# Redesigning an antibody against an archaeal RNA polymerase

The surface this antibody covered had three parts: a helix mixing charged and greasy side chains, strands with exposed hydrophobic residues, and a loop bearing an arginine. It belongs to a DNA-directed RNA polymerase from a Thermoprotei archaeon, and the sequence may represent just one domain.

Target: MIHIAERLTPDRVRPGDRYYKDTVTFEVVEVNKTADIRGMSIYIIAYRIIDHRGNRTFTSPVAHLFVTSGEDVKKHIMKVIDDYIKLRDQLLSAIR

Starting antibody Fv: VH: EVQLVESGGGLVQPGGSLRLSCAASGFDLSFFDTVWVRQAPGKGLEWVAFINRYTGNKYYADTMKGRFTISRDNSKNTLYLQMNSLRAEDTAVYYCTRSHFFYGVFDVWGQGTLVTVSS VL: DIQMTQSPSSLSASVGDRVTITCSASSSVIFLYWYQQKPGKSPKPWIYRASNKASGVPSRFSGSGSGTDFTLTISSLQPEDFATYYCQHRIGYFVTFGQGTKVEIK

Predicted structure:
């Protein structure tokens, strides 16, 4: 099987794009590109996490993911989802 | 409770080296971007270094480039700052802090550790 | 890099006074934060994203502004507000603090 590298560069991300894992949706709210800083352009992907667990829904405040041109944004997005799930599970297991 | 505790500060001669540690408790450090910020006596806050939790990419203020190294050992839940070629102007309280997962504000700070570089 | 200039550098005011602290950036910024630091203590998050109060911040504090000009306002200064206030911006993982504004009770 020929492995075709599938890379999502930040310039192709659009508001309303959604990425899913388990009960969690990463929803793109807005995408901005900064002026260059130290020779790199930084894309700012505004997003929210929407987490449907049974009859409960959590919607996060708008947060921001920073990626440079040329990076694989999907890898960054999926990592955000993975880290959210781990953090959520850590907090649910902790005594408050 | 959520805590960061710095250690390793002290008196060091110019040109010397020192390694600061920042131990996290009550949360997993690996889920947060983490930061060193310093404050010279009577002066303002100055950013030193930032480490990305995911990639491990490291970012430094221009004045520290080449002399300081930020690192993290997730198995020990500890952030480090290796400081080499120390100068009198590096005398400061060094704080570690974390960037809030959603808001990006530095929300949890250690108490700081004093580094004194005597001439 | 973006320079952050706070004004004033220090001020003295009486309990009950309205206090305004400004933070001016050399070019437009999106992520602007404020911190409170009391003598001998670590900084505390105070305002995030220009206008949102951190947990536990009294209602007399407000933040405003966008682009290059931002303000932190204390509507009625209280004795416990004696502190130094810092603005801070970030572009990804690059961070700049303002020089601080020290608030003293007259």
């Amino acid at each position: 099987m020929i492995h075709i590298a599938e890379r999502l560069t930040p310039d192709r991300v659009r508001p309303g794009d959604r990425y899913y894992k388990d009960t969690v949706t990463f929803e793109v709210v807005e995408v901005n590109k900064t002026a260059d800083i130290r020779g790199m352009s930084i894309y700012i992907i505004a997003y929210r996490i929407i987490d449907h667990r049974g009859n409960r829904t959590f919607t996060s405040p708008v947060a921001h993911l920073f990626v440079t041109s040329g990076e694989d944004v999907k890898k960054h997005i999926m990592k955000v989802i993975d880290d959210y799930i781990k953090l959520r599970d850590q907090l649910l297991s902790a005594i408050r | 409770e959520v805590q960061l505790v710095e250690s390793g500060g002290g008196l060091v001669q110019p040109g010397g080296s020192l390694r600061l540690s920042c131990a996290a408790s009550g949360f997993d450090l690996s889920f947060f971007d983490t930061v060193w910020v310093r404050q010279a006596p009577g002066k303002g806050l100055e950013w030193v270094a930032f480490i990305n939790r995911y990639t491990g990419n490291k970012y430094y203020a221009d004045t520290m480039k080449g002399r300081f190294t930020i690192s993290r050992d997730n198995s020990k839940n500890t952030l480090y700052l290796q400081m080499n070629s120390l100068r009198a102007e590096d005398t400061a309280v060094y704080y570690c802090t974390r960037s809030h997962f959603f808001y990006g504000v530095f929300d949890v700070w250690g108490q700081g550790t004093l580094v004194t570089v005597s001439s | 890099d973006i320079q952050m200039t706070q004004s004033p550098s220090s001020l003295s005011a009486s309990v009950g006074d309205r206090v305004t602290i400004t933070c001016s950036a050399s070019s437009s910024v999106i992520f602007l934060y404020w911190y409170q630091q009391k003598p001998g203590k670590s900084p505390k998050p105070w305002i995030y994203r220009a206008s949102n109060k951190a947990s536990g911040v009294p209602s007399r504090f407000s933040g405003s502004g966008s682009g290059t000009d931002f303000t932190l306002t204390i509507s009625s200064l209280q004795p416990e507000d004696f502190a130094t206030y810092y603005c801070q911006h970030r572009i990804g993982y690059f961070v700049t603090f303002g020089q601080g504004t020290k608030v003293e009770i007259k």

All structures and binding effects here were computed rather than measured. Numbering is sequential along each chain, and residues without a heavy-chain or light-chain label belong to the target.

## Step 1: heavy-chain F101E and light-chain F31N

Following these changes, the complex showed severely impaired predicted binding, and the starting design remained the running best. Heavy-chain Phe101 had rested against Asp83, Tyr84 and Leu87 on the target helix, and light-chain Phe31 against Ile44, His64 and Phe66 on the strands. The variant could not be placed reliably. Polar replacements probably suited these largely greasy patches poorly, though the blame could not be divided.

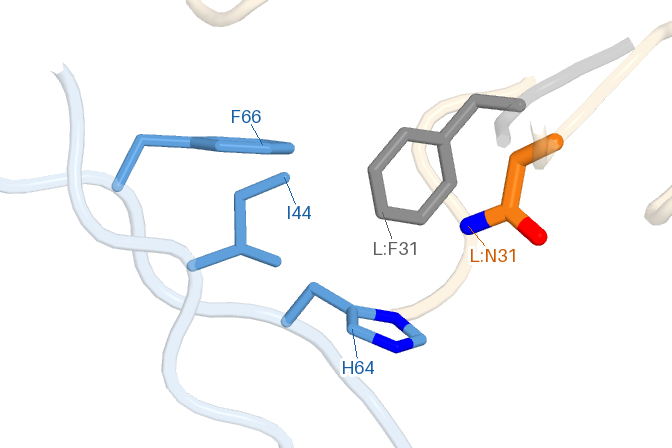
Light-chain F31N laid onto the earlier pose near Ile44, His64 and Phe66, with the old side chain gray, the new one orange and target residues blue. The close-ups each come from a single predicted structure, whose polar contacts are dashed; the discussion ignores those that don't recur across predictions.

## Step 2: heavy-chain R53Y and light-chain G92L

With this pair, the antibody was expected to bind less tightly, so neither change was kept. Heavy-chain Tyr53 replaced a salt bridge to Asp83 with a hydrogen bond, while light-chain Leu92 reached Ile42 and Phe66. Losses elsewhere may have outweighed that packing: heavy-chain Tyr60 gave up its backbone hydrogen bond to Arg38, and light-chain Phe94 left Ile37.

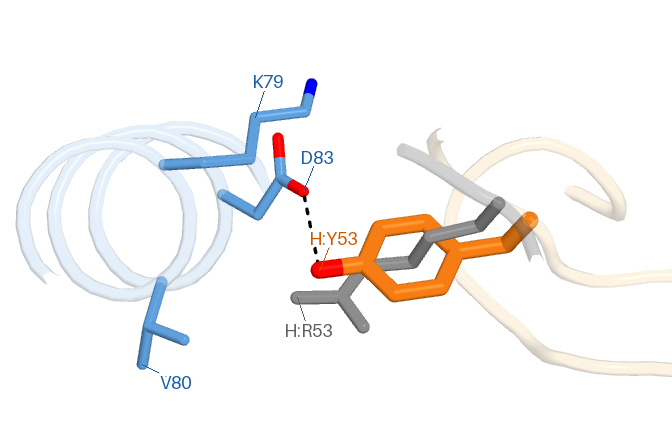
Heavy-chain R53Y beside target Lys79, Val80 and Asp83.

## Step 3: light-chain F31Y/G92L

Introduced into the starting design, F31Y/G92L compromised predicted affinity and was dropped. Light-chain Tyr31 kept the old ring's contacts and added a hydrogen bond to His64, and light-chain Leu92 again met Ile42 and Phe66. However, heavy-chain Tyr54 lost His76, and heavy-chain Tyr60 again lost Arg38. That repetition cast suspicion on the leucine, which was never tested alone.

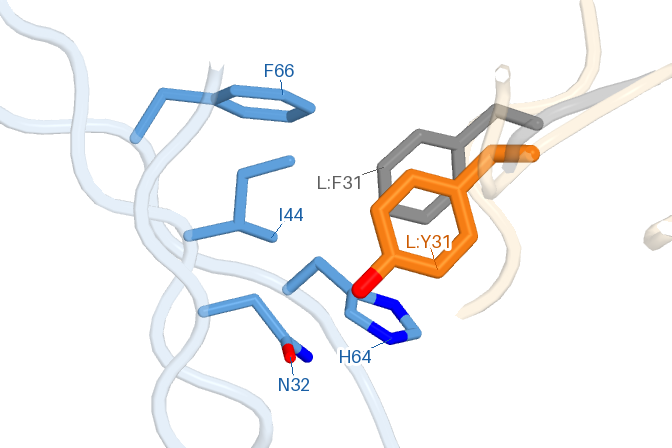
Light-chain F31Y with target Asn32, Ile44, His64 and Phe66.

## Step 4: light-chain Y93F/F94L

The takeaway for Y93F/F94L: predicted binding improved, making this the running best. Light-chain Tyr93 had lacked a stable partner, whereas phenylalanine settled against Ile42 and Phe66. Light-chain Leu94 held Ile37 and Arg38 but released Met40. Light-chain Arg90 also reached Phe66, although heavy-chain Arg53 lost its salt bridge. Together, the changes plausibly fitted this antibody loop better to the hydrophobic strands.

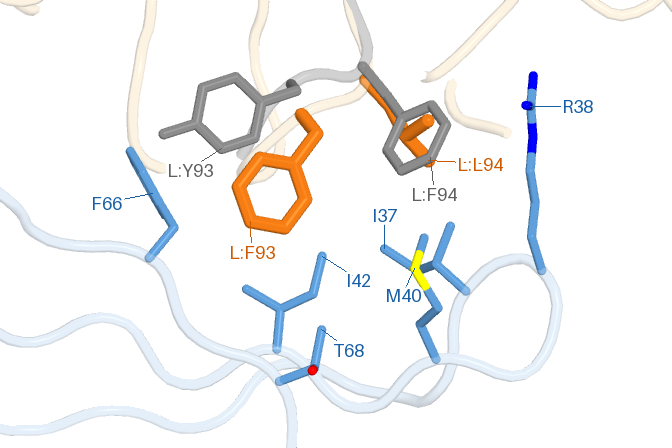
Light-chain Y93F/F94L among target Ile37, Arg38, Met40, Ile42 and Phe66.

## Step 5: heavy-chain F101I and light-chain I91H

Modelled binding deteriorated sharply versus the running best, and the pair was discarded. Heavy-chain Ile101 only grazed Ala63 and Leu87, and neighbouring heavy-chain Phe102 lost Phe58 and Tyr84. Light-chain His91 kept Ile37 and added Thr34. The likelier problem was thus a short, branched side chain failing to replace a broad ring against the helix.

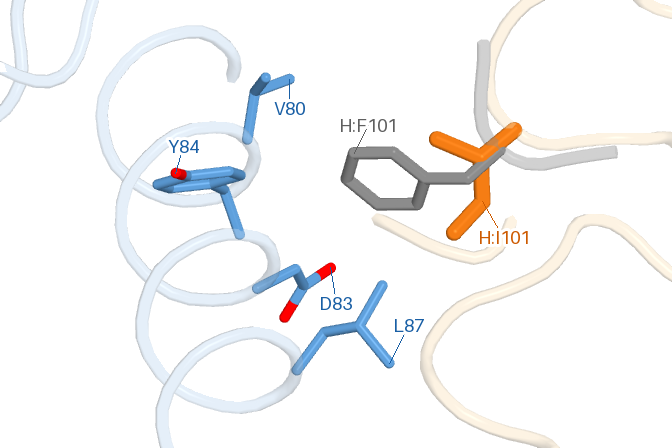
Heavy-chain F101I facing target Val80, Asp83, Tyr84 and Leu87.

## Step 6: heavy-chain F31I

Following F31I, the complex showed improved predicted binding, and the change was carried forward. Isoleucine touched Asp83, Lys86 and Leu87, just as phenylalanine had. Nearby, heavy-chain Asp28 gained a salt bridge to Lys86 and heavy-chain Arg53 recovered its bridge to Asp83, while heavy-chain Phe32 eased off Leu87. The smaller side chain may have let the charged pairs approach.

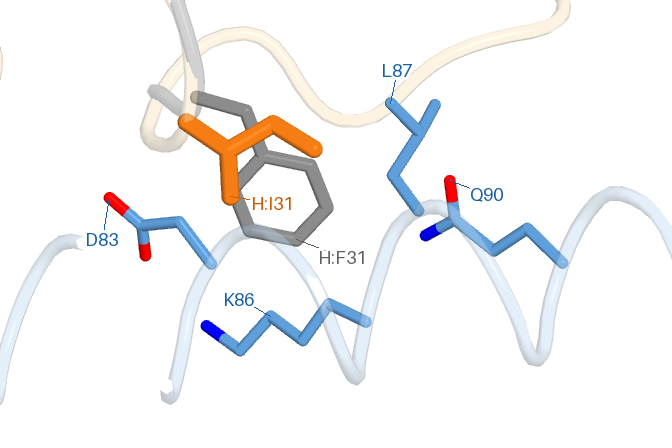
Heavy-chain F31I alongside target Asp83, Lys86, Leu87 and Gln90.

## Step 7: heavy-chain S30G and light-chain R49K

This variant was expected to bind about as tightly as the running best, which stayed in place. Heavy-chain position 30 merely brushed the helix as either serine or glycine. Light-chain Lys49 preserved arginine's hydrogen bond to the Val62 backbone but lost its packing against His64, apparently at little cost.

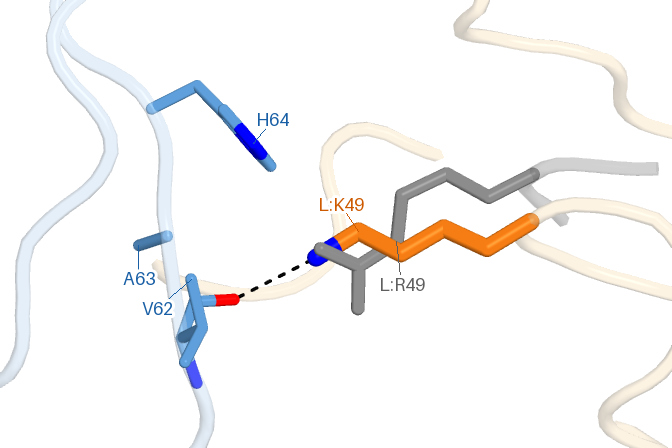
Light-chain R49K near target Val62, Ala63 and His64.

## Step 8: heavy-chain N57H/F101N

Introduced together, N57H/F101N badly compromised computed affinity and were set aside. Heavy-chain position 57 went from no lasting contact to a faint one with Glu71. Heavy-chain Asn101 abandoned the ring's packing against Asp83, Tyr84 and Leu87, only skimming Tyr47 and Ala63. A small polar amide seemed unable to cover that patch.

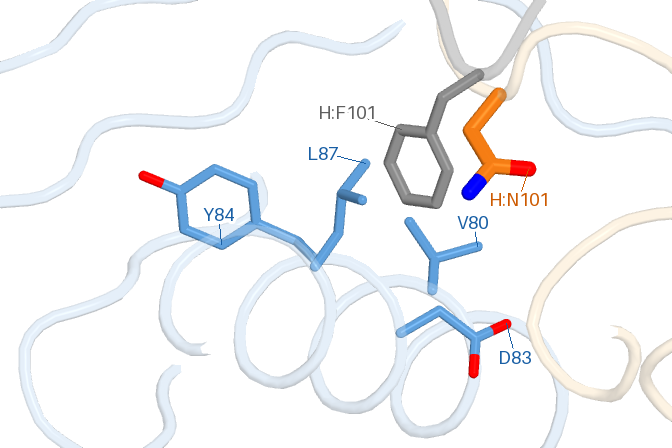
Heavy-chain F101N with target Val80, Asp83, Tyr84 and Leu87.

## Step 9: heavy-chain F101Y

The takeaway for F101Y: predicted binding deteriorated, so phenylalanine stayed. Tyrosine preserved the helix packing and added hydrogen bonds to the backbone of Val80 and Tyr84, but heavy-chain Arg53 lost its salt bridge to Asp83. Burying a hydroxyl means stripping away its water, and the new bonds may not have repaid both costs.

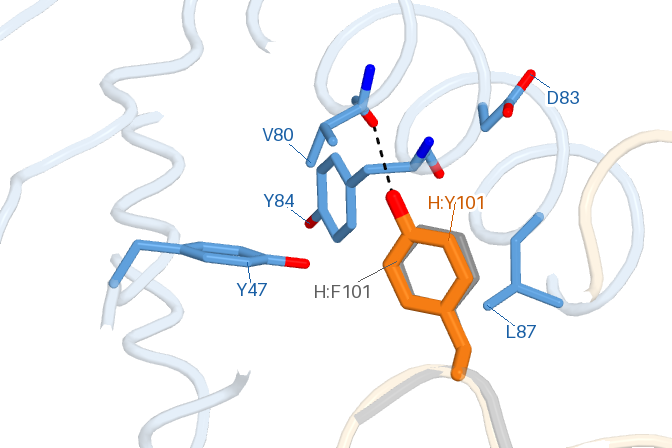
Heavy-chain F101Y among target Tyr47, Val80, Asp83, Tyr84 and Leu87.

## Step 10: light-chain F31M/R49Q

With F31M/R49Q, modelled binding held steady, leaving the running best unchanged. Light-chain Met31 retained His64 but lost Ile44 and Phe66, light-chain Gln49 gave up the hydrogen bond to Val62, and light-chain Phe93 left Phe66. Light-chain Ile30 did gain Asn32, but the contacts did not explain why the losses mattered so little.

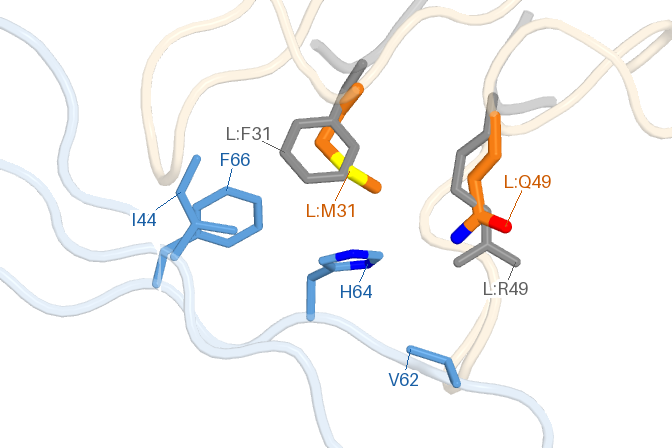
Light-chain F31M/R49Q beside target Ile44, Val62, His64 and Phe66.

## Step 11: heavy-chain R53K and light-chain I91L

Following these changes, the complex showed essentially unchanged predicted binding, and neither was adopted. Heavy-chain Lys53 kept the positive charge but not the salt bridge to Asp83. Light-chain Leu91 held Ile37 and added Thr34. The loss and gain may have cancelled, or both may have been minor.

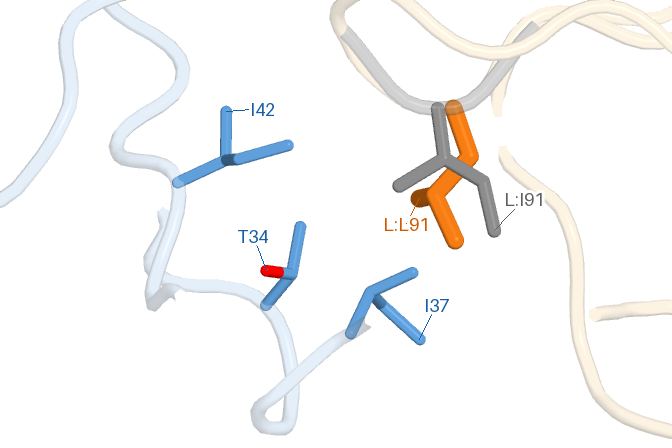
Light-chain I91L near target Thr34, Ile37 and Ile42.

## Step 12: heavy-chain F32W/F102R

After F32W/F102R, the antibody was expected to bind far less tightly, and the pair was rejected. No dependable binding arrangement emerged. Heavy-chain Phe32 had only grazed Leu87, whereas heavy-chain Phe102 had nestled among Phe58, Ser60, Pro61, Ala63 and Tyr84. A charge in that mostly nonpolar site was the likelier cause, although the bulky tryptophan could have contributed.

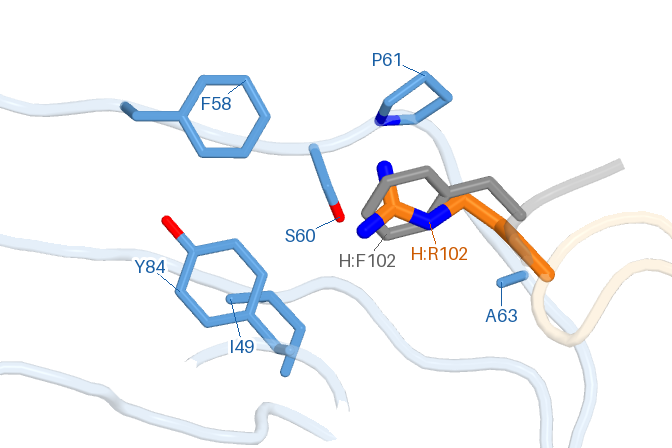
Heavy-chain F102R with target Ile49, Phe58, Ser60, Pro61, Ala63 and Tyr84.

## Step 13: heavy-chain D28Q and light-chain L94I

Introduced into the running best, these changes conserved predicted affinity and were not retained. Neutral heavy-chain Gln28 lost the salt bridge to Lys86, while light-chain Ile94 kept Ile37 and Arg38 and added Met40. The bridge appeared dispensable, at least alongside that extra packing.

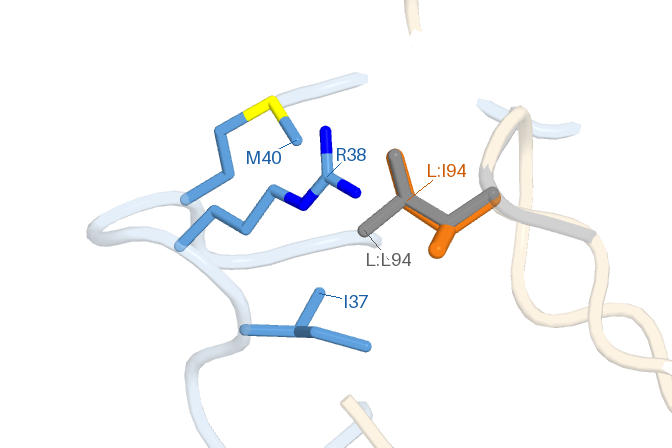
Light-chain L94I beside target Ile37, Arg38 and Met40.

## Step 14: heavy-chain Y54F and light-chain G92F

The takeaway for this pair: predicted binding improved, giving a new running best. Without its hydroxyl, heavy-chain Phe54 kept His76 and Lys79 and also reached the greasy Leu65 and Val80. Light-chain Phe92 covered Ile42 and Phe66, which glycine had scarcely touched. Its neighbours shifted: light-chain Ile91 gained Ile44 and Phe66, and light-chain Phe93 traded Phe66 for Arg38. Extra hydrophobic burial at either site could explain the gain.

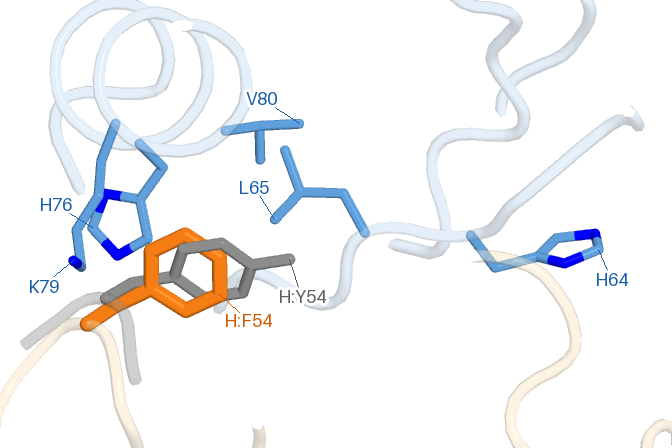
Heavy-chain Y54F among target His64, Leu65, His76, Lys79 and Val80.

## Step 15: heavy-chain Y103F and light-chain F92Y

Computed binding held steady versus the running best, so neither change was kept. Heavy-chain Phe103 lay against Pro61 as tyrosine had, and light-chain Tyr92 added Thr68 to its contacts with Ile42 and Phe66. At both positions, the hydroxyl seemed to matter little.

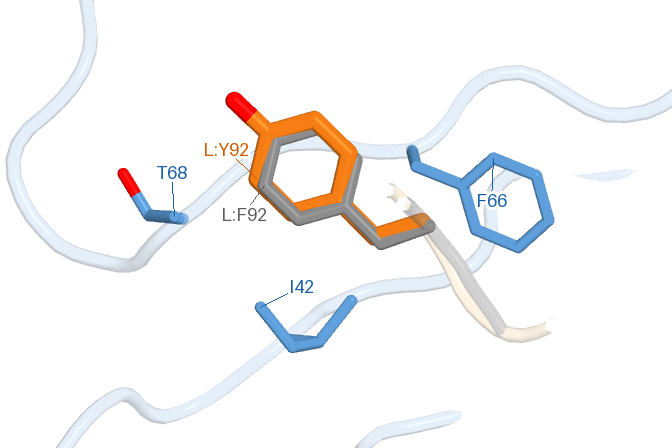
Light-chain F92Y near target Ile42, Phe66 and Thr68.

## The final design

The overall best came from step 14, combining heavy-chain F31I/Y54F with light-chain G92F/Y93F/F94L. It was predicted to bind far better than the start, with a confidently modelled interface.

Final antibody Fv: VH: EVQLVESGGGLVQPGGSLRLSCAASGFDLSIFDTVWVRQAPGKGLEWVAFINRFTGNKYYADTMKGRFTISRDNSKNTLYLQMNSLRAEDTAVYYCTRSHFFYGVFDVWGQGTLVTVSS VL: DIQMTQSPSSLSASVGDRVTITCSASSSVIFLYWYQQKPGKSPKPWIYRASNKASGVPSRFSGSGSGTDFTLTISSLQPEDFATYYCQHRIFFLVTFGQGTKVEIK

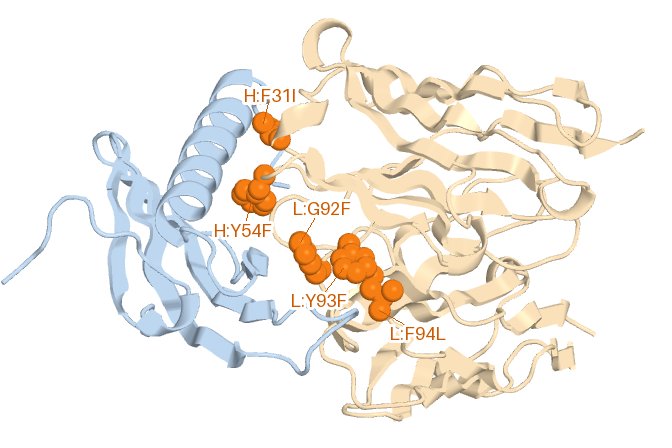
The whole final complex, with the target pale blue, the antibody pale orange and side chains that differ from the start as orange spheres.

## What this target wants

The predictions favored a hydrophobic core, with heavy-chain Phe101 against the helix and heavy-chain Phe102 between Phe58 and Tyr84. Every variant replacing either ring fared worse, although only heavy-chain F101Y was tested alone.

Around that core, they favored a compact hydrophobic residue at heavy-chain position 31 and, as parts of paired changes, phenylalanine at heavy-chain position 54, rings at light-chain positions 92 and 93, and an aliphatic residue at light-chain position 94. That light-chain loop covered the greasy stretch around Ile37, Met40, Ile42 and Phe66.

Salt bridges to Arg38, Asp83 and Lys86 completed the modelled interface, though the latter two could be lost in paired changes without a clear penalty. Light-chain position 49 was also tolerant. Above all, the predictions argued against charged, polar or smaller side chains in place of the core rings, and against assuming that an added hydrogen bond would tighten binding.